The starting design was a nanobody (VHH) modelled against UDP-N-acetylglucosamine pyrophosphorylase from the Terrabacteria group, which it engaged with all three CDR loops and part of its framework. All structures and outcomes described here were computed predictions, and none was checked by experiment. Residues were numbered sequentially along each chain, without an antibody numbering scheme.

Target sequence: MHIGNFVEIKKSRLGRETKVGHFSYLGDATIGRNVNIGAGTITCNYDGVQKHPTFIGDDAFIGSDSMLIAPVRIGARAITGAGSVVNHDVPPDMLAVGAPARLRAKKR

Starting design: QVQLQESGGGLVQAGGSLRLSCAAAGRTSSIHAVGWFRQAPGKEREFVGTMEWSDGSTYYADSVKGRFIISRDNAKNTVYLQMNSLKPEDTAVYYCAALVRGPGGEGMAKYWGQGTQVTVSS

Folding the sequences together gives this model.
Amino acid sequence: MHIGNFVEIKKSRLGRETKVGHFSYLGDATIGRNVNIGAGTITCNYDGVQKHPTFIGDDAFIGSDSMLIAPVRIGARAITGAGSVVNHDVPPDMLAVGAPARLRAKKR
Amino acid sequence: QVQLQESGGGLVQAGGSLRLSCAAAGRTSSIHAVGWFRQAPGKEREFVGTMEWSDGSTYYADSVKGRFIISRDNAKNTVYLQMNSLKPEDTAVYYCAALVRGPGGEGMAKYWGQGTQVTVSS
């Protein structure tokens, strides 16, 4: 497991071989194995009243500068595009791109 | 809750220096860190360096280490990026970003500035 510089991790679990990019915040997150968390990723886990969880499945790829709006589940092998604001669950093997993110089929 | 404005970009010859400023306004007492990023045409935005607000600790991407220096002026809520020994490869729009703790210390939000263009000519 490789954690980049200036990363804050609170009340979270990360599986083996998961990598976290610089300038990221992971709060109330459960993250599987072999996940890539791109630089500048924020789990938006607090809505002003209470905290909400984020779940990221094995082998997922979270693009740089992703904003993950909790509560949210990102399925195994799913991809978020760089700069995406993910405010809905992403099924396994799918791509979510944009602000707000829309689902797309992954390329072969 | 936090507004950021970059300034100081421009055209400079290779080997030259330039200092960028990032002025912060709003809930500046809740800033956790300020970072610098850059984006060249056709490329993804890349991390340049960051400063932790509490103790002033800095970290830099390998591509700029030893050439770029982050500092701040606490009295003005301003962070600087001193860029020395500039190369054409440093040509990009430079953005500052702030990580800001939510009310009561809960959560984290990220705010971006508008960007400032740096062009390094051979």

At the center of the site, target Phe6 and Phe23 were covered by binder His32, Ala33, Phe37, Thr50, Glu52, Ala97 and Leu99. Binder Phe47 and Tyr59 rested against target His22, and binder Met108 against target Tyr25. Salt bridges joined binder Arg45 and Lys110 to target Asp65, binder Arg101 to target Glu8, and binder Glu106 to target Lys51. Each step made replacements in the binder and was compared with the working design, the best sequence up to that point.

The first step was L99R/G107V, both in CDR3. Leu99 had packed against target Phe23 and Ile42, while Gly107 had brushed target Tyr25, Asn45 and Tyr46. The calculation strongly disfavored the pair and gave no reliable binding pose. A charge in a hydrophobic contact may have been costly, as may a branched side chain where glycine had none.

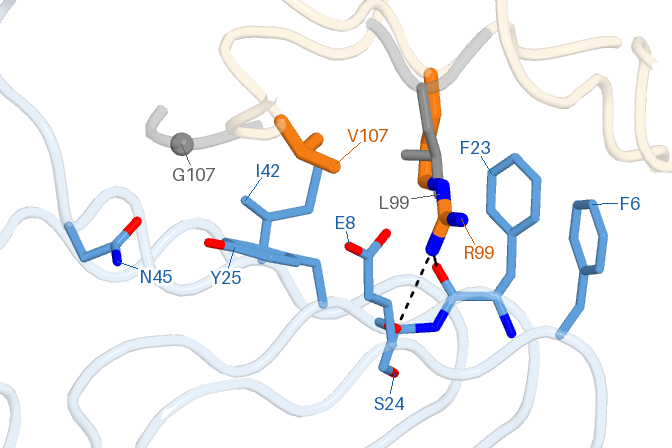
L99R/G107V, with old side chains in gray, new ones in orange and target residues, including Phe23, Tyr25 and Ile42, in blue. Here and below, any dashes link polar atoms that lie close in one sampled model; the text counts only contacts that most of the models share.

The next step combined G35D/Y59D/R101H/G107N. Tyr59 had hydrogen-bonded to target Asn5 and leaned on target His22, and Arg101 had paired with target Glu8. Gly35 had grazed target Phe23, and Gly107 lay near target Tyr25. This variant was also heavily disfavored, and its placement was uncertain. Likely costs included losing an aromatic contact and putting carboxylates near a nonpolar surface.

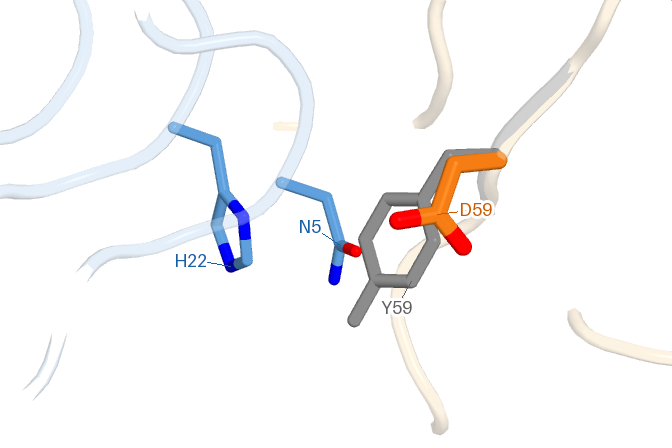
Y59D laid onto the earlier pose, beside target Asn5 and His22.

H32L/A97L replaced a CDR1 histidine that touched target Phe6 and hydrogen-bonded to target Glu8, along with a CDR3 alanine against target Phe23. The result was disfavored, though less severely than the preceding variants. No dependable contacts could be assigned. Leucine could not supply the histidine's side-chain hydrogen bond, and it may have been too bulky for position 97.

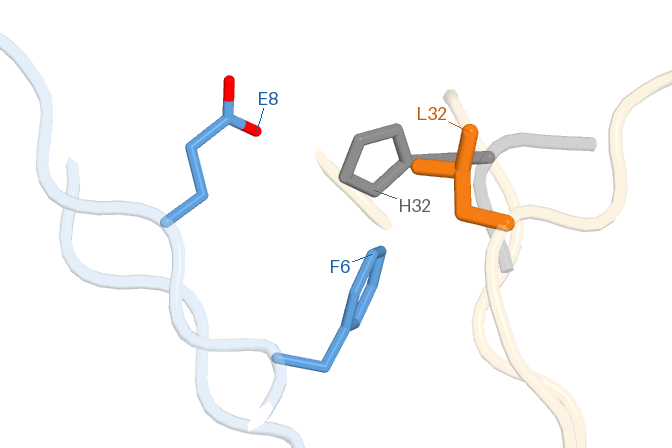
H32L with target Phe6 and Glu8.

Y59T/G107V changed the CDR2 tyrosine lying on target Asn5 and His22, and the glycine beside target Tyr25. It was disfavored by a wide margin, with no settled pose. Threonine kept a hydroxyl but lacked the ring's reach and surface, although the valine could equally have been responsible.

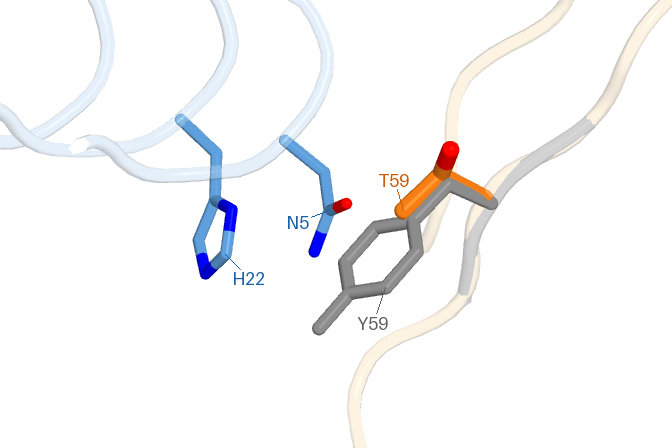
Y59T superimposed on the earlier pose, with target Asn5 and His22.

The fifth step, A97G/L99F/R101S/G105S, was confined to CDR3. Ala97 and Leu99 had shared target Phe23, Arg101 had bridged to target Glu8, and Gly105 had skimmed target Lys10. The calculation strongly disfavored the set and could not place it reliably. Serine could not preserve the salt bridge, and phenylalanine may have fitted poorly in the leucine's space.

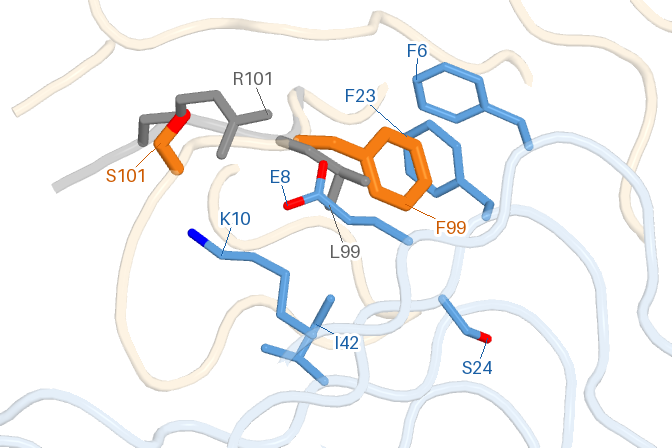
L99F/R101S laid onto the earlier pose, near target Glu8, Phe23 and Ile42.

T50A/A97G shortened two side chains: Thr50 in CDR2, which had contacted target Phe6 and Phe23, and Ala97, which had contacted target Phe23. The calculation favored this pair, and it became the working design. Ala50 still packed against both rings, Gly97 kept only a slight contact with target Phe23, and binder framework residue Glu44 gained a hydrogen bond to target Ser64. Less bulk may have let the nanobody settle more closely, although neither replacement was tested alone.

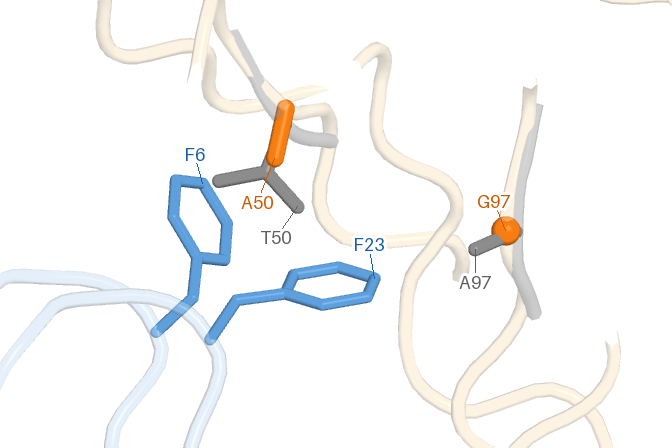
T50A/A97G with target Phe6 and Phe23.

A50T/E106D restored threonine where alanine had met target Phe6 and Phe23, and shortened the CDR3 glutamate that lay on target Tyr46 and paired with target Lys51. The combination was sharply disfavored. With no trustworthy pose, the contacts did not explain so large a loss from such modest changes. Renewed crowding at position 50 was one possibility.

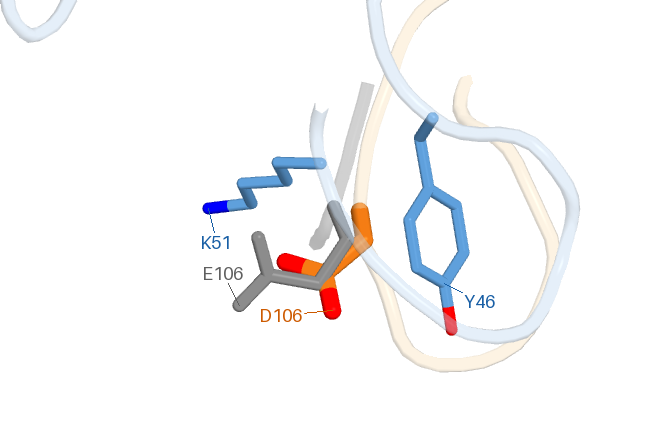
E106D with target Tyr46 and Lys51.

The eighth step introduced T58V/L99F/G107V/K110R. Lys110 had bridged to target Asp65, hydrogen-bonded to the backbone of target Gly40 and lain along target Ile42. Leu99 had rested on target Phe23, while Thr58 and Gly107 had made only glancing contacts. The variant was strongly disfavored and lacked a credible pose. Arginine kept the charge, but its broader end may not have suited the lysine's niche, and added bulk at 99 or 107 could also have interfered.

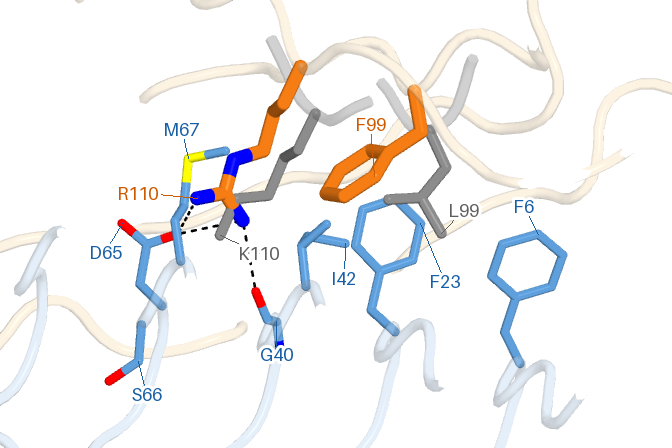
K110R/L99F near target Phe23, Gly40, Ile42 and Asp65.

G105A/G107L gave side chains to two CDR3 glycines, the first lightly touching target Lys10 and the second target Tyr25, Asn45 and Tyr46. The calculation heavily disfavored the change, leaving the binding mode unresolved. The loop may have depended on glycine at 107, either for close approach or for backbone angles that other residues rarely adopt.

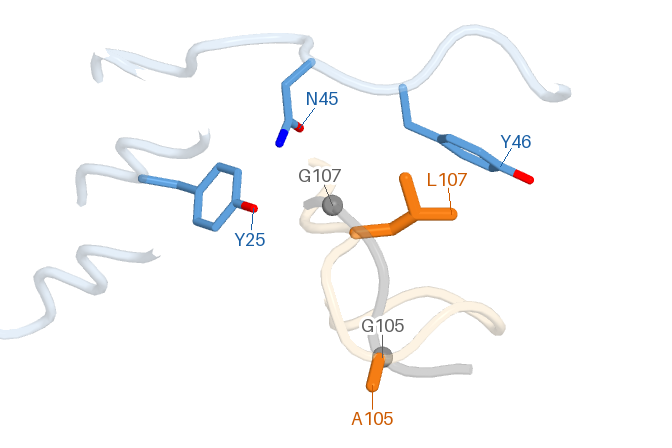
G107L/G105A with target Tyr25, Asn45 and Tyr46.

In L99R/G105F, the residues replaced were the leucine against target Phe23 and the glycine near target Lys10. This step was also strongly disfavored, and no reliable complex emerged. Arginine again placed a charge at a hydrophobic contact, a plausible cause, although the large ring at 105 could not be excluded.

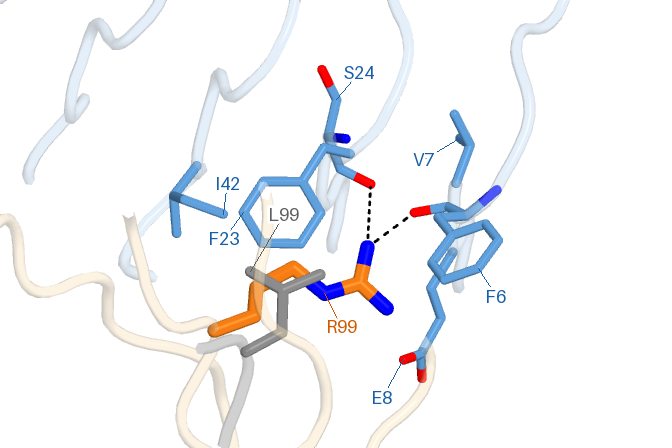
L99R near target Phe6, Glu8, Phe23 and Ile42.

E52Q/R101I/P103I/G107L followed. Glu52 had lain against target Phe6, Arg101 had paired with target Glu8, and Pro103 and Gly107 had both grazed target Tyr46. The calculation disfavored the set by a large margin and found no convincing pose. Isoleucine at 101 could not form the salt bridge, and replacing both a proline and a glycine probably altered the shape of CDR3.

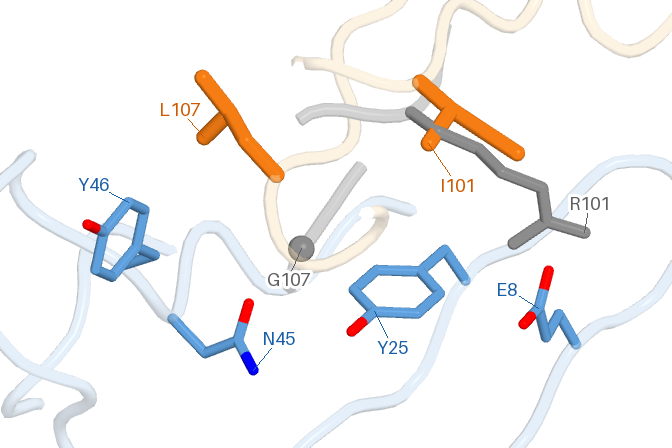
G107L/R101I with target Glu8, Tyr25, Asn45 and Tyr46.

The twelfth step was E52Y/L99V/E106Y/K110Y. Glu52 and Leu99 had contacted target Phe6 and Phe23, respectively, while Glu106 and Lys110 had formed salt bridges with target Lys51 and Asp65. The variant was strongly disfavored, with its position on the target uncertain. Bulky, neutral tyrosines could replace neither ion pair, and valine may have been too short to reach target Phe23.

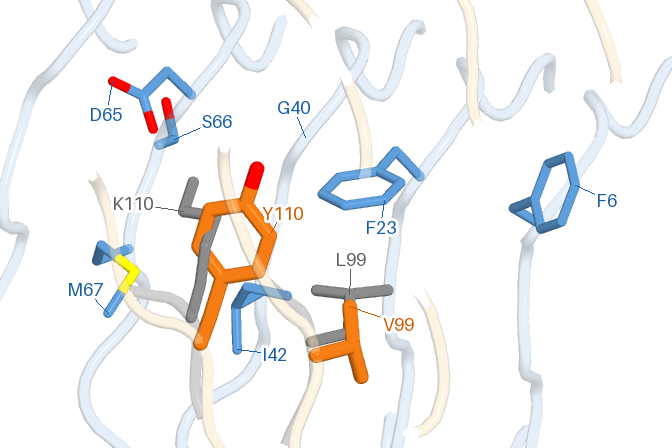
K110Y/L99V superimposed on the earlier pose, near target Phe23, Gly40, Ile42 and Asp65.

A33T/S57T/G97S/G107N enlarged residues that had made only faint contact: Ala33 with target Phe6 and Phe23, Ser57 with target Phe6, Gly97 with target Phe23, and Gly107 with the surface around target Tyr25. The calculation heavily disfavored the result and gave no dependable pose. Faint contact did not necessarily mean spare room, and some of these positions may have needed to stay small.

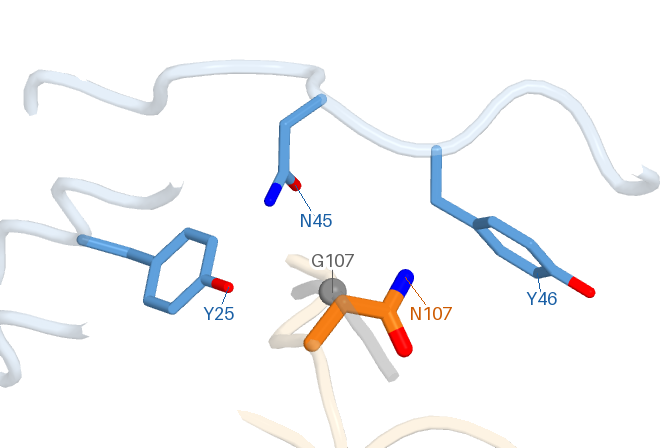
G107N with target Tyr25, Asn45 and Tyr46.

S57Y/A109Q replaced the CDR2 serine at the edge of target Phe6 and a CDR3 alanine with no consistent target contact. This pair was favored and was carried forward in the working design. Tyr57 packed against target Phe6 and hydrogen-bonded to target Asn5, and binder Phe47 also gained contact with target Phe6. Gln109 still made no steady contact, so the tyrosine, offering both a ring and a hydroxyl, was the likelier source of the gain.

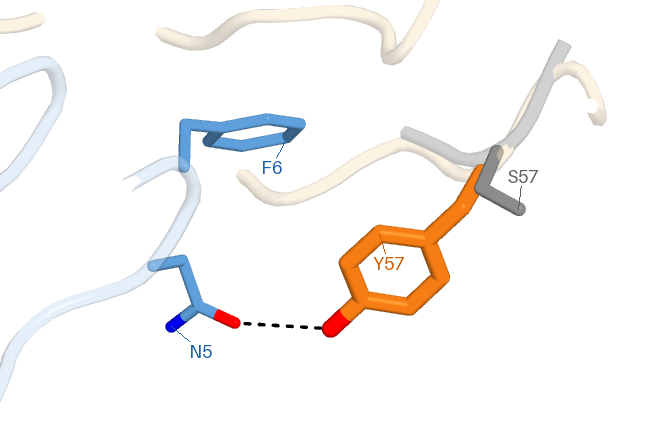
S57Y with target Asn5 and Phe6.

V34I/R101K exchanged a CDR1 valine that grazed target Phe23 and the arginine paired with target Glu8. The calculation was essentially indifferent, and the working design was left unchanged. Ile34 remained a marginal contact, and Lys101 kept the salt bridge, suggesting that either positive side chain could serve. The backbone of binder Gly105 gained a hydrogen bond to target Lys10, and binder Met108 reached target Glu8, with no clear net benefit.

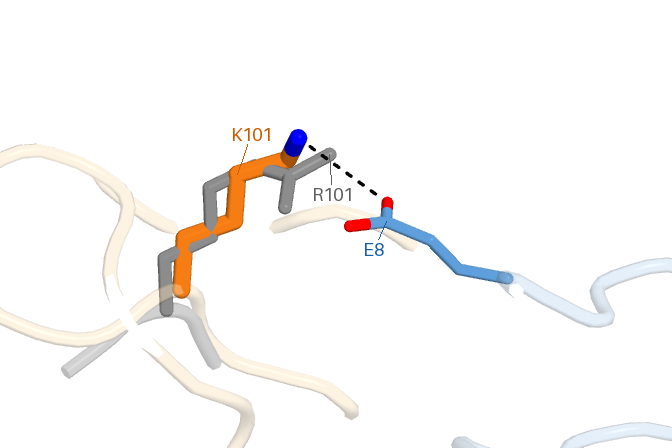
R101K with target Glu8.

Y57N/G97A replaced the tyrosine engaging target Asn5 and Phe6, and restored alanine where glycine had lightly touched target Phe23. It was strongly disfavored. Asn57 lost the hydrogen bond and scarcely reached target Phe6. Ala97 packed against target Phe23 again, but binder Glu44 lost its contact with target Ala82, as did binder Phe47 with target Phe6. Loss of the ring probably mattered, and the restored methyl group may have shifted the framework.

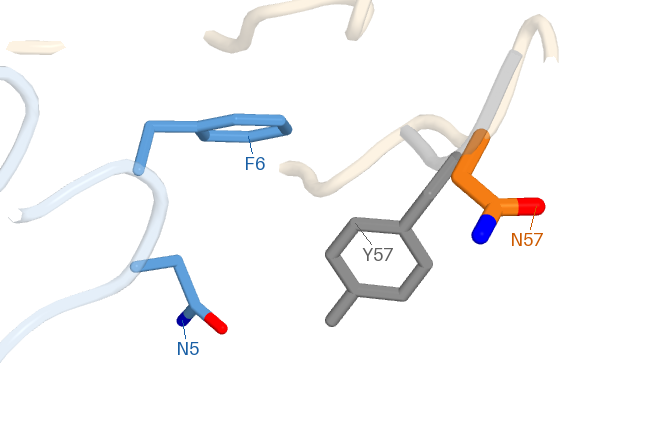
Y57N with target Asn5 and Phe6.

E52S/G105D/E106D/M108L altered CDR2 and CDR3 together. Glu52 had rested on target Phe6, Gly105 had skimmed target Lys10, Glu106 had engaged target Tyr46 and Lys51, and Met108 had lain against target Tyr25. The calculation favored the set, which became the working design. Asp106 no longer packed against target Tyr46, but it kept the salt bridge to target Lys51 and made a backbone hydrogen bond to target Lys10. Leu108 contacted target Glu8 and Tyr25, whereas Ser52 only brushed target Phe6, and Asp105 target Lys51. Binder Phe37 gained contact with target Ala39 and Gly40, while binder Phe47 left target Phe6. A more acidic loop may have suited the nearby target lysines, but no single replacement could be credited. E106D had also appeared in a disfavored pair, so its partners probably mattered.

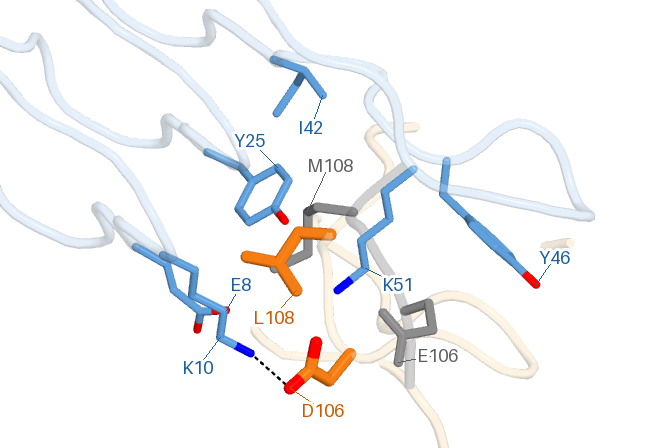
E106D/M108L near target Glu8, Lys10, Tyr25 and Lys51.

This last working design was the best overall. It carried T50A/E52S/S57Y/A97G/G105D/E106D/M108L/A109Q, was strongly favored over the starting design and had a confidently predicted interface.

Final design: QVQLQESGGGLVQAGGSLRLSCAAAGRTSSIHAVGWFRQAPGKEREFVGAMSWSDGYTYYADSVKGRFIISRDNAKNTVYLQMNSLKPEDTAVYYCGALVRGPGDDGLQKYWGQGTQVTVSS

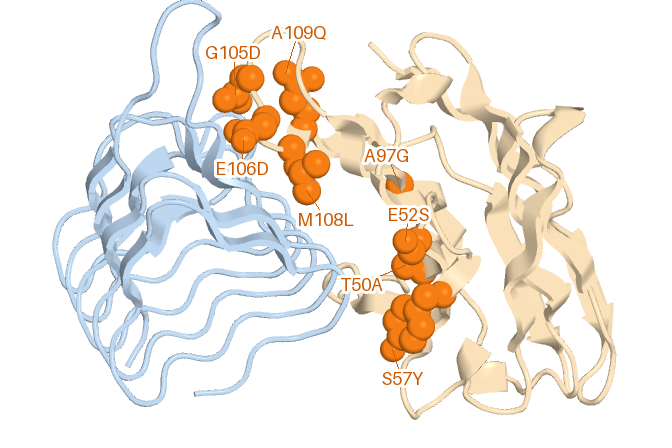
The whole final complex, with the target in pale blue, the binder in pale orange and side chains that differ from the start as orange spheres.

Taken together, the predictions favored a binder that covered target Phe6 and Phe23 with a close-fitting nonpolar surface. On the binder, this meant small residues at 50 and 97, leucine at 99 and the framework rings Phe37 and Phe47, with tyrosines at 57 and 59 extending over target Asn5, Phe6 and His22. Around that center, the favored designs kept complementary charges: arginine or lysine at 101 for target Glu8, an acidic residue at 106 for target Lys51, and binder Arg45 and Lys110, supported by Trp112, for target Asp65. A hydrophobic residue at 108 covered target Tyr25, while binder positions 52, 105 and 109 accepted some change.

The predictions disfavored every variant that replaced binder Gly107, Leu99, Tyr59 or Lys110, removed the positive charge at 101, or enlarged the residue at 50 or 97. Because these replacements always came with others, they indicated risks rather than individually established requirements. The favored course was to keep glycine at 107, preserve the salt bridges, and add aromatic contact at the edge of the target's phenylalanine patch while avoiding bulk or charge at its center.